# Side-chain swaps in a nanobody against a DUF3467 domain-containing protein

Target, a DUF3467 domain-containing protein: MDTSSKAALNPGDVQGIVFTLDGVDELTFARILRDVMGEATFGRPLQIQAQEPRPGLSARLTVAFRRQDRTRAVTAMQRLKTLLLRYGVQVDSVRVPGPGEAM

Starting nanobody, numbered sequentially along the chain: QLQLQESGPGLVKPSETLSLTCTVSGGSISSVRYLWGWIRQPPGKGLEWIGHIYSVGRAFYNPSLENRVTISVDTSKNQFSLKLSSVTAADTAVYYCARARVLFIGAFEPKFDYRGQGTLVTVSS

The predicted pose of the binder on its target:
Amino acid sequence: MDTSSKAALNPGDVQGIVFTLDGVDELTFARILRDVMGEATFGRPLQIQAQEPRPGLSARLTVAFRRQDRTRAVTAMQRLKTLLLRYGVQVDSVRVPGPGEAM
Amino acid sequence: QLQLQESGPGLVKPSETLSLTCTVSGGSISSVRYLWGWIRQPPGKGLEWIGHIYSVGRAFYNPSLENRVTISVDTSKNQFSLKLSSVTAADTAVYYCARARVLFIGAFEPKFDYRGQGTLVTVSS
Repeated sequence: MDTSSKAALNPGDVQGIVFTLDGVDELTFARILRDVMGEATFGRPLQIQAQEPRPGLSARLTVAFRRQDRTRAVTAMQRLKTLLLRYGVQVDSVRVPGPGEAM
Repeated sequence: QLQLQESGPGLVKPSETLSLTCTVSGGSISSVRYLWGWIRQPPGKGLEWIGHIYSVGRAFYNPSLENRVTISVDTSKNQFSLKLSSVTAADTAVYYCARARVLFIGAFEPKFDYRGQGTLVTVSS
């Protein structure tokens, strides 16, 4: 049985910048996700992970990147902050893993 | 009920372009919740992810095929397509179109949750 989705990334190489989107409903999240899908900034080599809102759980977007791609991930993080303002979502600080930080 | 149906020629000559279409019924290709992909299985081998496309028309490809593959979407026909150029005998396979929930955006193989019956494409003189 081929579970090819497991072979995409080495977990030890991947870091994440997590955006927790408090108060964002399913409709607004779908609009945000559509905008993210359409921008080259959020593409290769990055992976944007999406978790839609559920009862009791805020929606999340994670900029997942290999350590070598940190500069591109920071650019994507800055763009995502600006994009979220279009929807009245202000995320003023997010933790960005350091260049030498272990997973 | 969601149905995915592959269509296209079953025989393609070497050096030509393999072209397939997937028709989606019972669901909308415009939904942001889903991505649409192509996978293949050469004889005696495992499944290989070819690539996938998001509803907005943004496509991502397996790096091993990237320079030969194009996936596109036609939302007005509720269809998406595969073109694979410069084929050789190594491209002989059963080709499947497939759907996955959007859990990520990127050039990584998705976990497909539904696929068509598949269509055999033979590359032969």

All structures and outcomes here are computed predictions, and no binding has been measured.

## Step 1: valine 56 to glutamine

The binder's Val56, in CDR2, rests against target Arg34 and Met37. Given glutamine here, the model would expect greatly diminished binding.

No reliable binding pose emerges. A longer, polar side chain probably fits poorly against methionine and the hydrocarbon stem of arginine. The starting design remains the baseline.

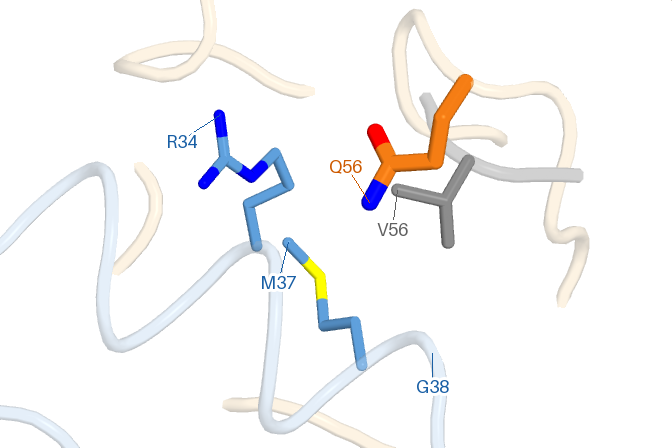
Valine 56 to glutamine, with the old side chain gray, the new one orange, and target Arg34, Met37 and Gly38 blue. The close-ups each come from a single predicted structure, whose polar contacts are dashed; a bond that most other predictions lack is treated as absent in the text.

## Step 2: arginine 33 to glycine

In CDR1, Arg33 forms salt bridges with target Glu26 and Glu52. Predicted affinity following the swap to glycine turns out far lower.

The model cannot place this variant with confidence. Glycine removes both charge and bulk and loosens the backbone, any of which could matter.

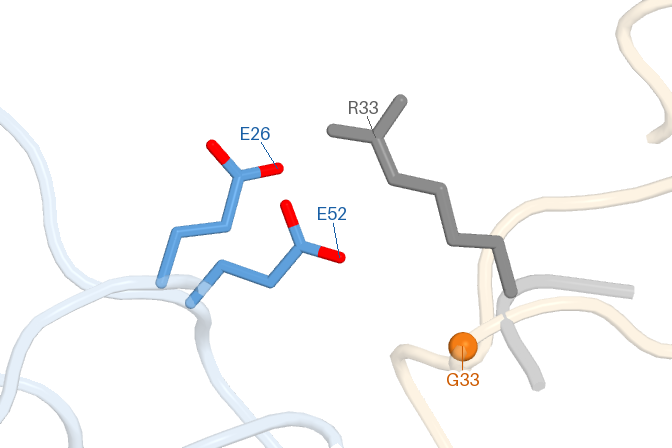
Arginine 33 to glycine, beside target Glu26 and Glu52.

## Step 3: alanine 107 to proline

Ala107, in CDR3, only grazes target Arg44. With proline, the binder is expected to bind much more tightly.

Pro107 settles against that arginine, and the binder's Arg58 gains a hydrogen bond to the backbone of target Phe42. The ring plausibly adds contact surface while stiffening the loop in a useful shape. This variant becomes the baseline.

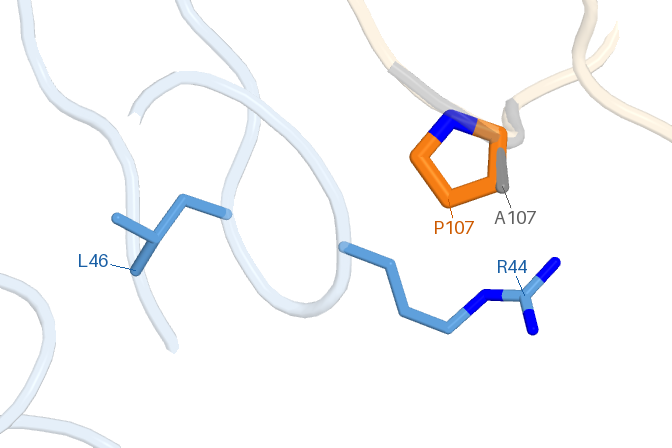
Alanine 107 to proline, beside target Arg44 and Leu46.

## Step 4: arginine 58 to asparagine

Arg58, in CDR2, lies against target Ala40 and hydrogen-bonds to the target backbone at Met37, Glu39, Ala40 and Phe42. Given asparagine, the model would expect sharply diminished binding.

The complex has no dependable pose. Arginine's long, positive side chain suits the carbonyls exposed near the end of a helix, and asparagine probably lacks the reach to span them.

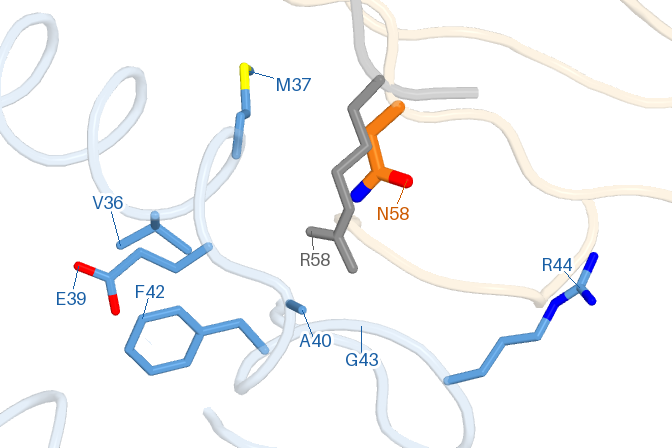
Arginine 58 to asparagine, with target Met37, Glu39, Ala40 and Phe42.

## Step 5: phenylalanine 104 to tyrosine

Phe104 of CDR3 lies across Gln47 and Gln49 on a target strand. Computed affinity following the swap turns out much lower.

Tyrosine touches the same glutamines, while binder Arg58 loses its bond to target Phe42. The added hydroxyl may be awkward to accommodate, but the local contacts do not explain so large a drop.

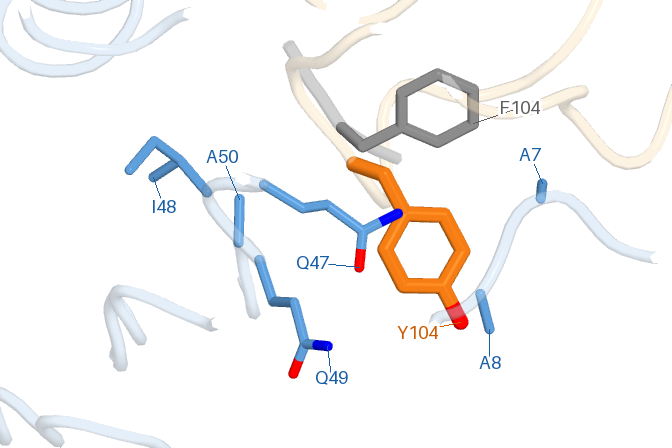
Phenylalanine 104 to tyrosine, near target Ala7, Gln47 and Gln49.

## Step 6: arginine 33 to tyrosine

The baseline's Arg33 pairs with target Glu26 and Glu52. With tyrosine, the binder is expected to bind less tightly.

The ring lies against target Ala30, Leu33 and Glu52, and the bond from binder Arg58 to target Phe42 disappears. Packing seems to repay only part of the lost charge pairing in this setting, and the baseline stands.

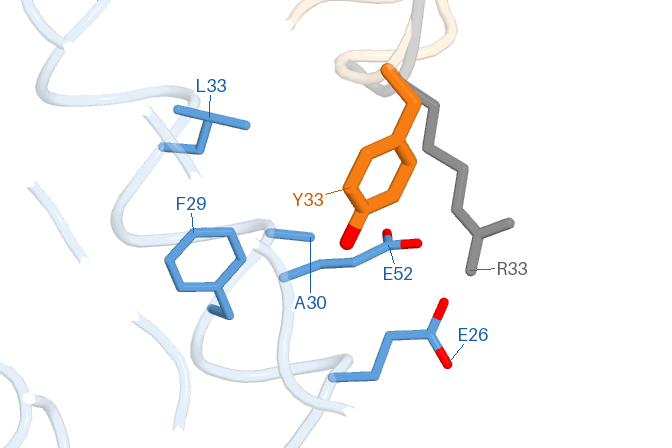
Arginine 33 to tyrosine, among target Glu26, Ala30, Leu33 and Glu52.

## Step 7: valine 56 to threonine, leucine 103 to glutamate

Binder Val56 touches target Met37, while Leu103 in CDR3 shares a backbone hydrogen bond with target Ala50. Given both swaps, the model would expect far weaker binding.

No convincing pose is found. A hydroxyl beside the methionine may be unfavorable, echoing step 1, but the effects of the swaps cannot be separated.

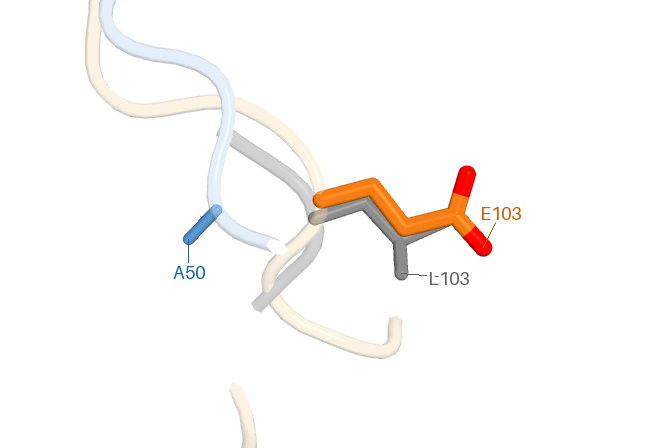
Leucine 103 to glutamate, beside target Ala50.

## Step 8: arginine 33 to lysine, phenylalanine 104 to leucine

Binder Arg33 bridges to target Glu26 and Glu52, and binder Phe104 covers target Gln47 and Gln49. Predicted affinity following these swaps turns out far lower.

The binder's placement becomes uncertain. Lysine keeps the charge and leucine the hydrophobicity, so shape may matter at one or both sites.

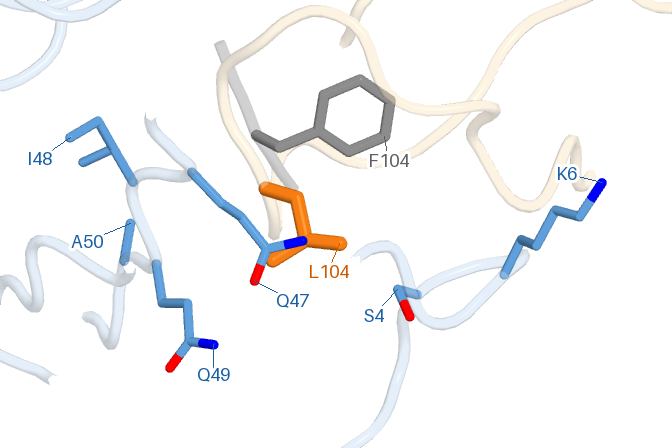
Phenylalanine 104 to leucine, along target Gln47 to Ala50.

## Step 9: arginine 33 to tyrosine, tyrosine 54 to phenylalanine, phenylalanine 60 to tyrosine

Alongside the salt bridges of binder Arg33, the CDR2 residues Tyr54 and Phe60 meet target Met37 and Gly43, respectively. With all three swaps, the binder is expected to bind much less tightly.

There is no trustworthy pose to inspect. Tyr33 alone costs less, suggesting that at least one CDR2 swap adds to the penalty.

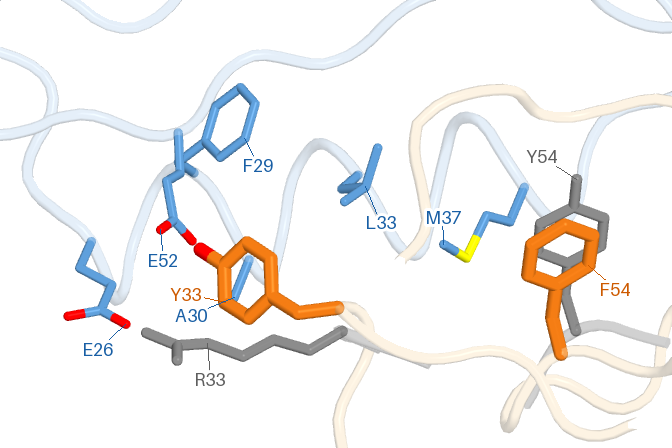
Arginine 33 to tyrosine and tyrosine 54 to phenylalanine, near target Ala30, Leu33, Met37 and Glu52.

## Step 10: serine 30 to phenylalanine, tyrosine 54 to methionine

Ser30 in CDR1 brushes target Arg34, and binder Tyr54 leans on target Met37. Given this pair, the model would expect severely diminished binding.

It settles on no clear arrangement. New bulk at position 30 or loss of the ring at 54 could each be responsible.

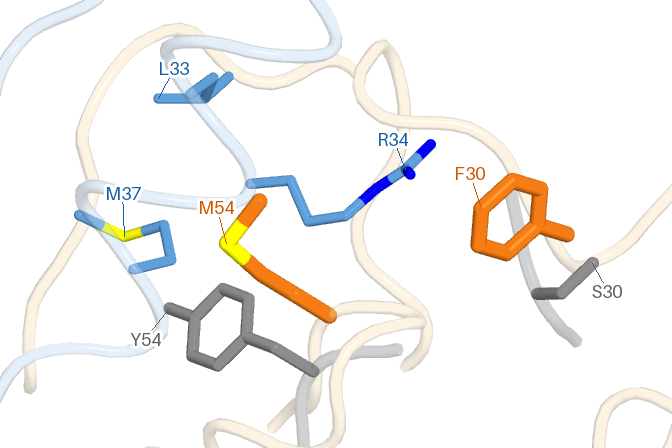
Serine 30 to phenylalanine and tyrosine 54 to methionine, with target Leu33, Arg34 and Met37.

## Step 11: arginine 33 to tyrosine, phenylalanine 108 to leucine

Binder Arg33 pairs with target Glu26 and Glu52, while Phe108 in CDR3 contacts target Gln47. Modelled affinity following the two swaps turns out higher.

Tyr33 meets target Ala30, Leu33 and Glu52, and Leu108 keeps the glutamine contact. Only Leu108 distinguishes this variant from that of step 6, so it supplies the gain, at least alongside Tyr33. The smaller side chain may fit more easily, though the contacts offer no clear explanation. Both swaps enter the baseline.

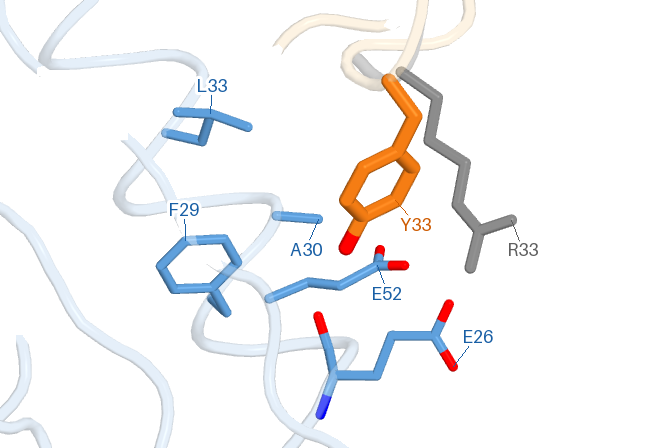
Arginine 33 to tyrosine, facing target Glu26, Ala30, Leu33 and Glu52.

## Step 12: tyrosine 33 to phenylalanine, proline 107 to methionine, leucine 108 to histidine

Binder Tyr33 and Leu108 sit as just described, and Pro107 now skims target Gly43, Arg44, Leu46 and Gln47. With these swaps, the binder is expected to bind less tightly.

Phe33 adds contact with target Glu26, Met107 rests on target Arg44, and binder Ile105 gains packing against target Ile48. However, His108 scarcely reaches target Gln47, and binder Phe104 loses it. Uncovering that glutamine may outweigh the gains, although no single swap can be blamed.

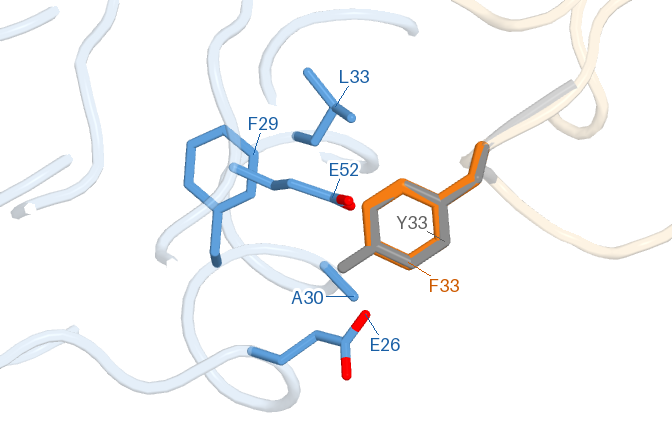
Tyrosine 33 to phenylalanine, among target Glu26, Ala30, Leu33 and Glu52.

## Step 13: valine 56 to threonine, phenylalanine 104 to tyrosine

Binder Val56 contacts target Arg34 and Met37, and binder Phe104 spans target Gln47 and Gln49. Given both swaps, the model would expect greatly diminished binding.

Thr56 keeps the methionine but loses the arginine, while Tyr104 retains the glutamines. Each swap puts a hydroxyl on a nonpolar side chain, and step 5 suggests that Tyr104 alone could suffice for the loss.

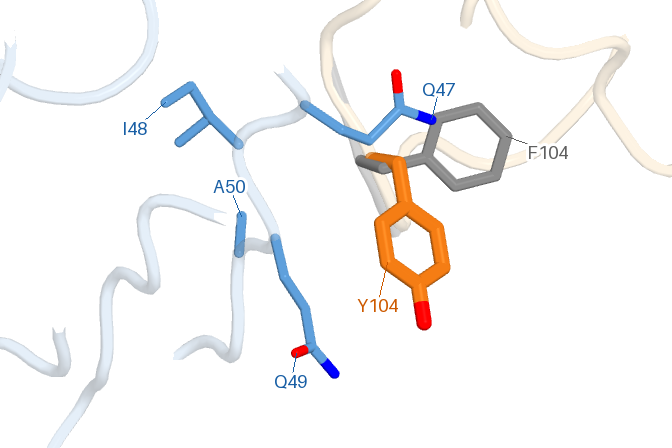
Phenylalanine 104 to tyrosine, along target Gln47 to Ala50.

## Step 14: arginine 58 to asparagine, leucine 103 to glutamate

Both binder residues engage the target backbone, Arg58 at Met37, Glu39, Ala40 and Phe42, and Leu103 at Ala50. Predicted affinity following the swaps turns out much lower.

The pose is unresolved. Shortening residue 58 is a plausible cause, as in step 4, and the contribution of Glu103 is unknown.

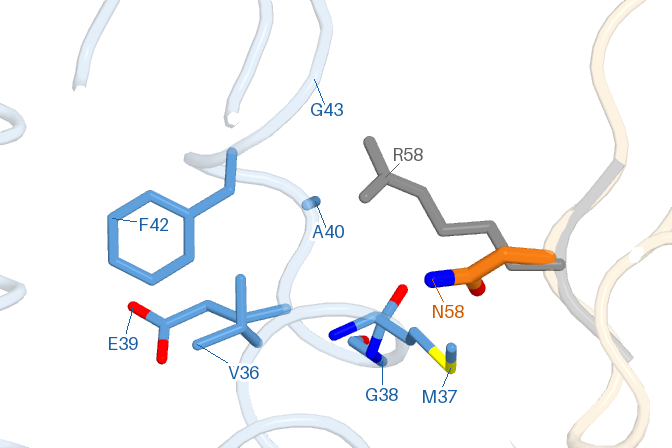
Arginine 58 to asparagine, overlaid on the baseline's pose near target Val36 to Ala40, Phe42 and Gly43.

## Step 15: arginine 58 to asparagine

Binder Arg58, with those same backbone bonds, is now swapped alone. With asparagine, the binder is expected to bind far less tightly.

Again no firm pose appears. Asn58 therefore suffices for a large predicted loss without Glu103, presumably because it is short and uncharged.

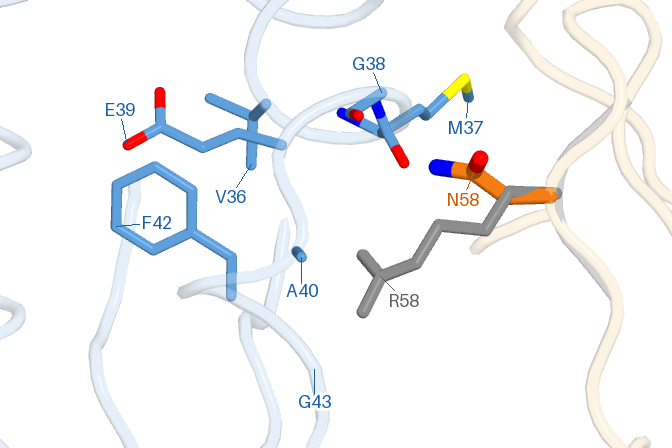
Arginine 58 to asparagine, superimposed on the baseline's pose beside target Met37, Glu39, Ala40 and Phe42.

## Step 16: phenylalanine 60 to tyrosine, leucine 103 to glutamate, lysine 111 to aspartate

Binder Phe60 touches target Gly43, Leu103 bonds through its backbone to target Ala50, and Lys111 in CDR3 has no consistent target contact. Given these swaps, the model would expect improved binding.

Tyr60 and Glu103 preserve their predecessors' contacts, and Asp111 likewise finds no steady partner. Binder Phe104 gains target Ala7, binder Leu108 gains target Ser5, and binder Arg58 trades a backbone bond at target Glu39 for one at Gly38. The added negative charge may reposition CDR3 toward the target's N-terminal segment, but no swap is isolated. All three join the baseline.

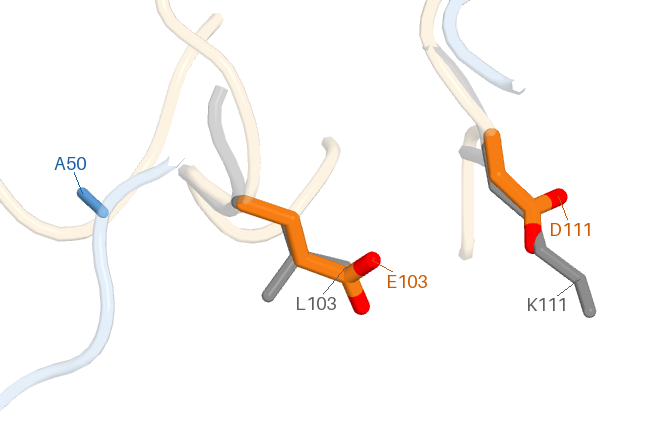
Leucine 103 to glutamate and lysine 111 to aspartate, shown with target Ala50.

## Step 17: arginine 58 to asparagine, phenylalanine 104 to tyrosine

Binder Arg58 now bonds to the target backbone at Met37 and Gly38 and rests on Ala40, while binder Phe104 touches target Ala7, Gln47 and Gln49. Computed affinity following both swaps turns out lower.

Asn58 keeps only the bond to target Met37, Tyr104 loses target Ala7, and binder Leu108 parts from target Ser5, Lys6 and Ala7. Both loops appear to loosen their hold, and neither swap is kept.

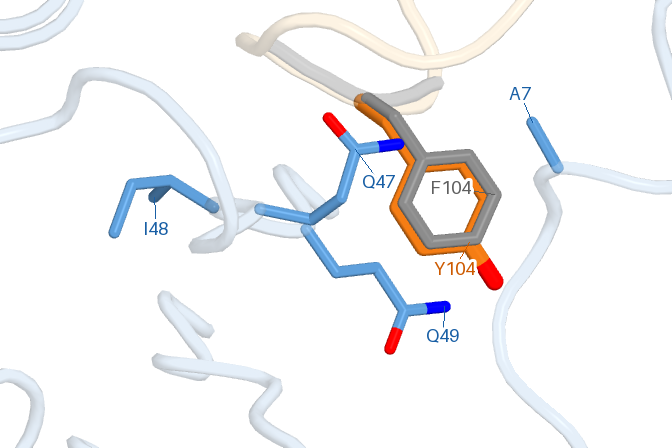
Phenylalanine 104 to tyrosine, beside target Ala7, Gln47, Ile48 and Gln49.

## The resulting design

The best design is that of step 16, predicted to bind far more tightly than the start. It carries Tyr33, Tyr60, Glu103, Pro107, Leu108 and Asp111.

Its sequence: QLQLQESGPGLVKPSETLSLTCTVSGGSISSVYYLWGWIRQPPGKGLEWIGHIYSVGRAYYNPSLENRVTISVDTSKNQFSLKLSSVTAADTAVYYCARARVEFIGPLEPDFDYRGQGTLVTVSS

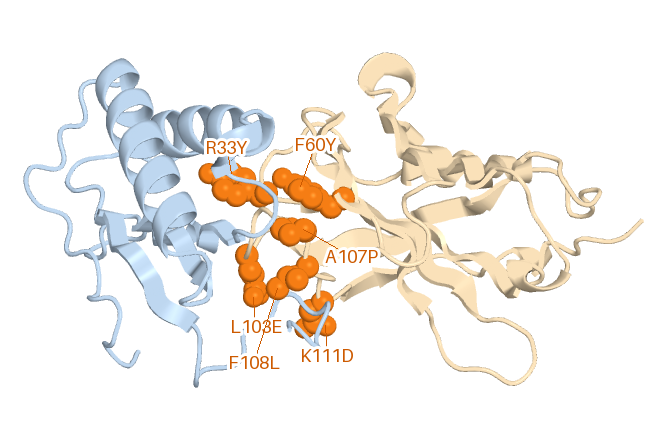
The whole complex, with the target pale blue, the binder pale orange, and side chains that differ from the start as orange spheres.

## What this target wants from a binder

The predictions favor nonpolar cover around target Met37, supplied by binder Val32, Tyr54, Val56, Val102 and Ile105. Position 56 fares best with compact, hydrophobic valine, and position 58 with arginine, a long hydrogen-bond donor that reaches the backbone at the helix end.

Along the target strand, binder residues 103 and 105 pair backbone to backbone with Ala50 and Ile48, which may explain why 103 can hold leucine or glutamate. The favored CDR3 has phenylalanine at 104, proline at 107 and, alongside Tyr33, leucine at 108. It also reaches target Ser5 to Ala7 through Phe104, Leu108 and Glu109.

Binder position 33 appears to need a large side chain, either arginine for charge pairing or tyrosine for packing. Salt bridges from binder Glu66 and Arg101 to target Arg44 and Glu52, respectively, appear in both the starting and final designs but are untested.

The predictions argue against glycine at 33, polar residues at 56, asparagine at 58 and tyrosine at 104. They also favor judging swaps in combination, since Tyr33, Tyr60 and Glu103 each appear in weaker variants as well as in the best design.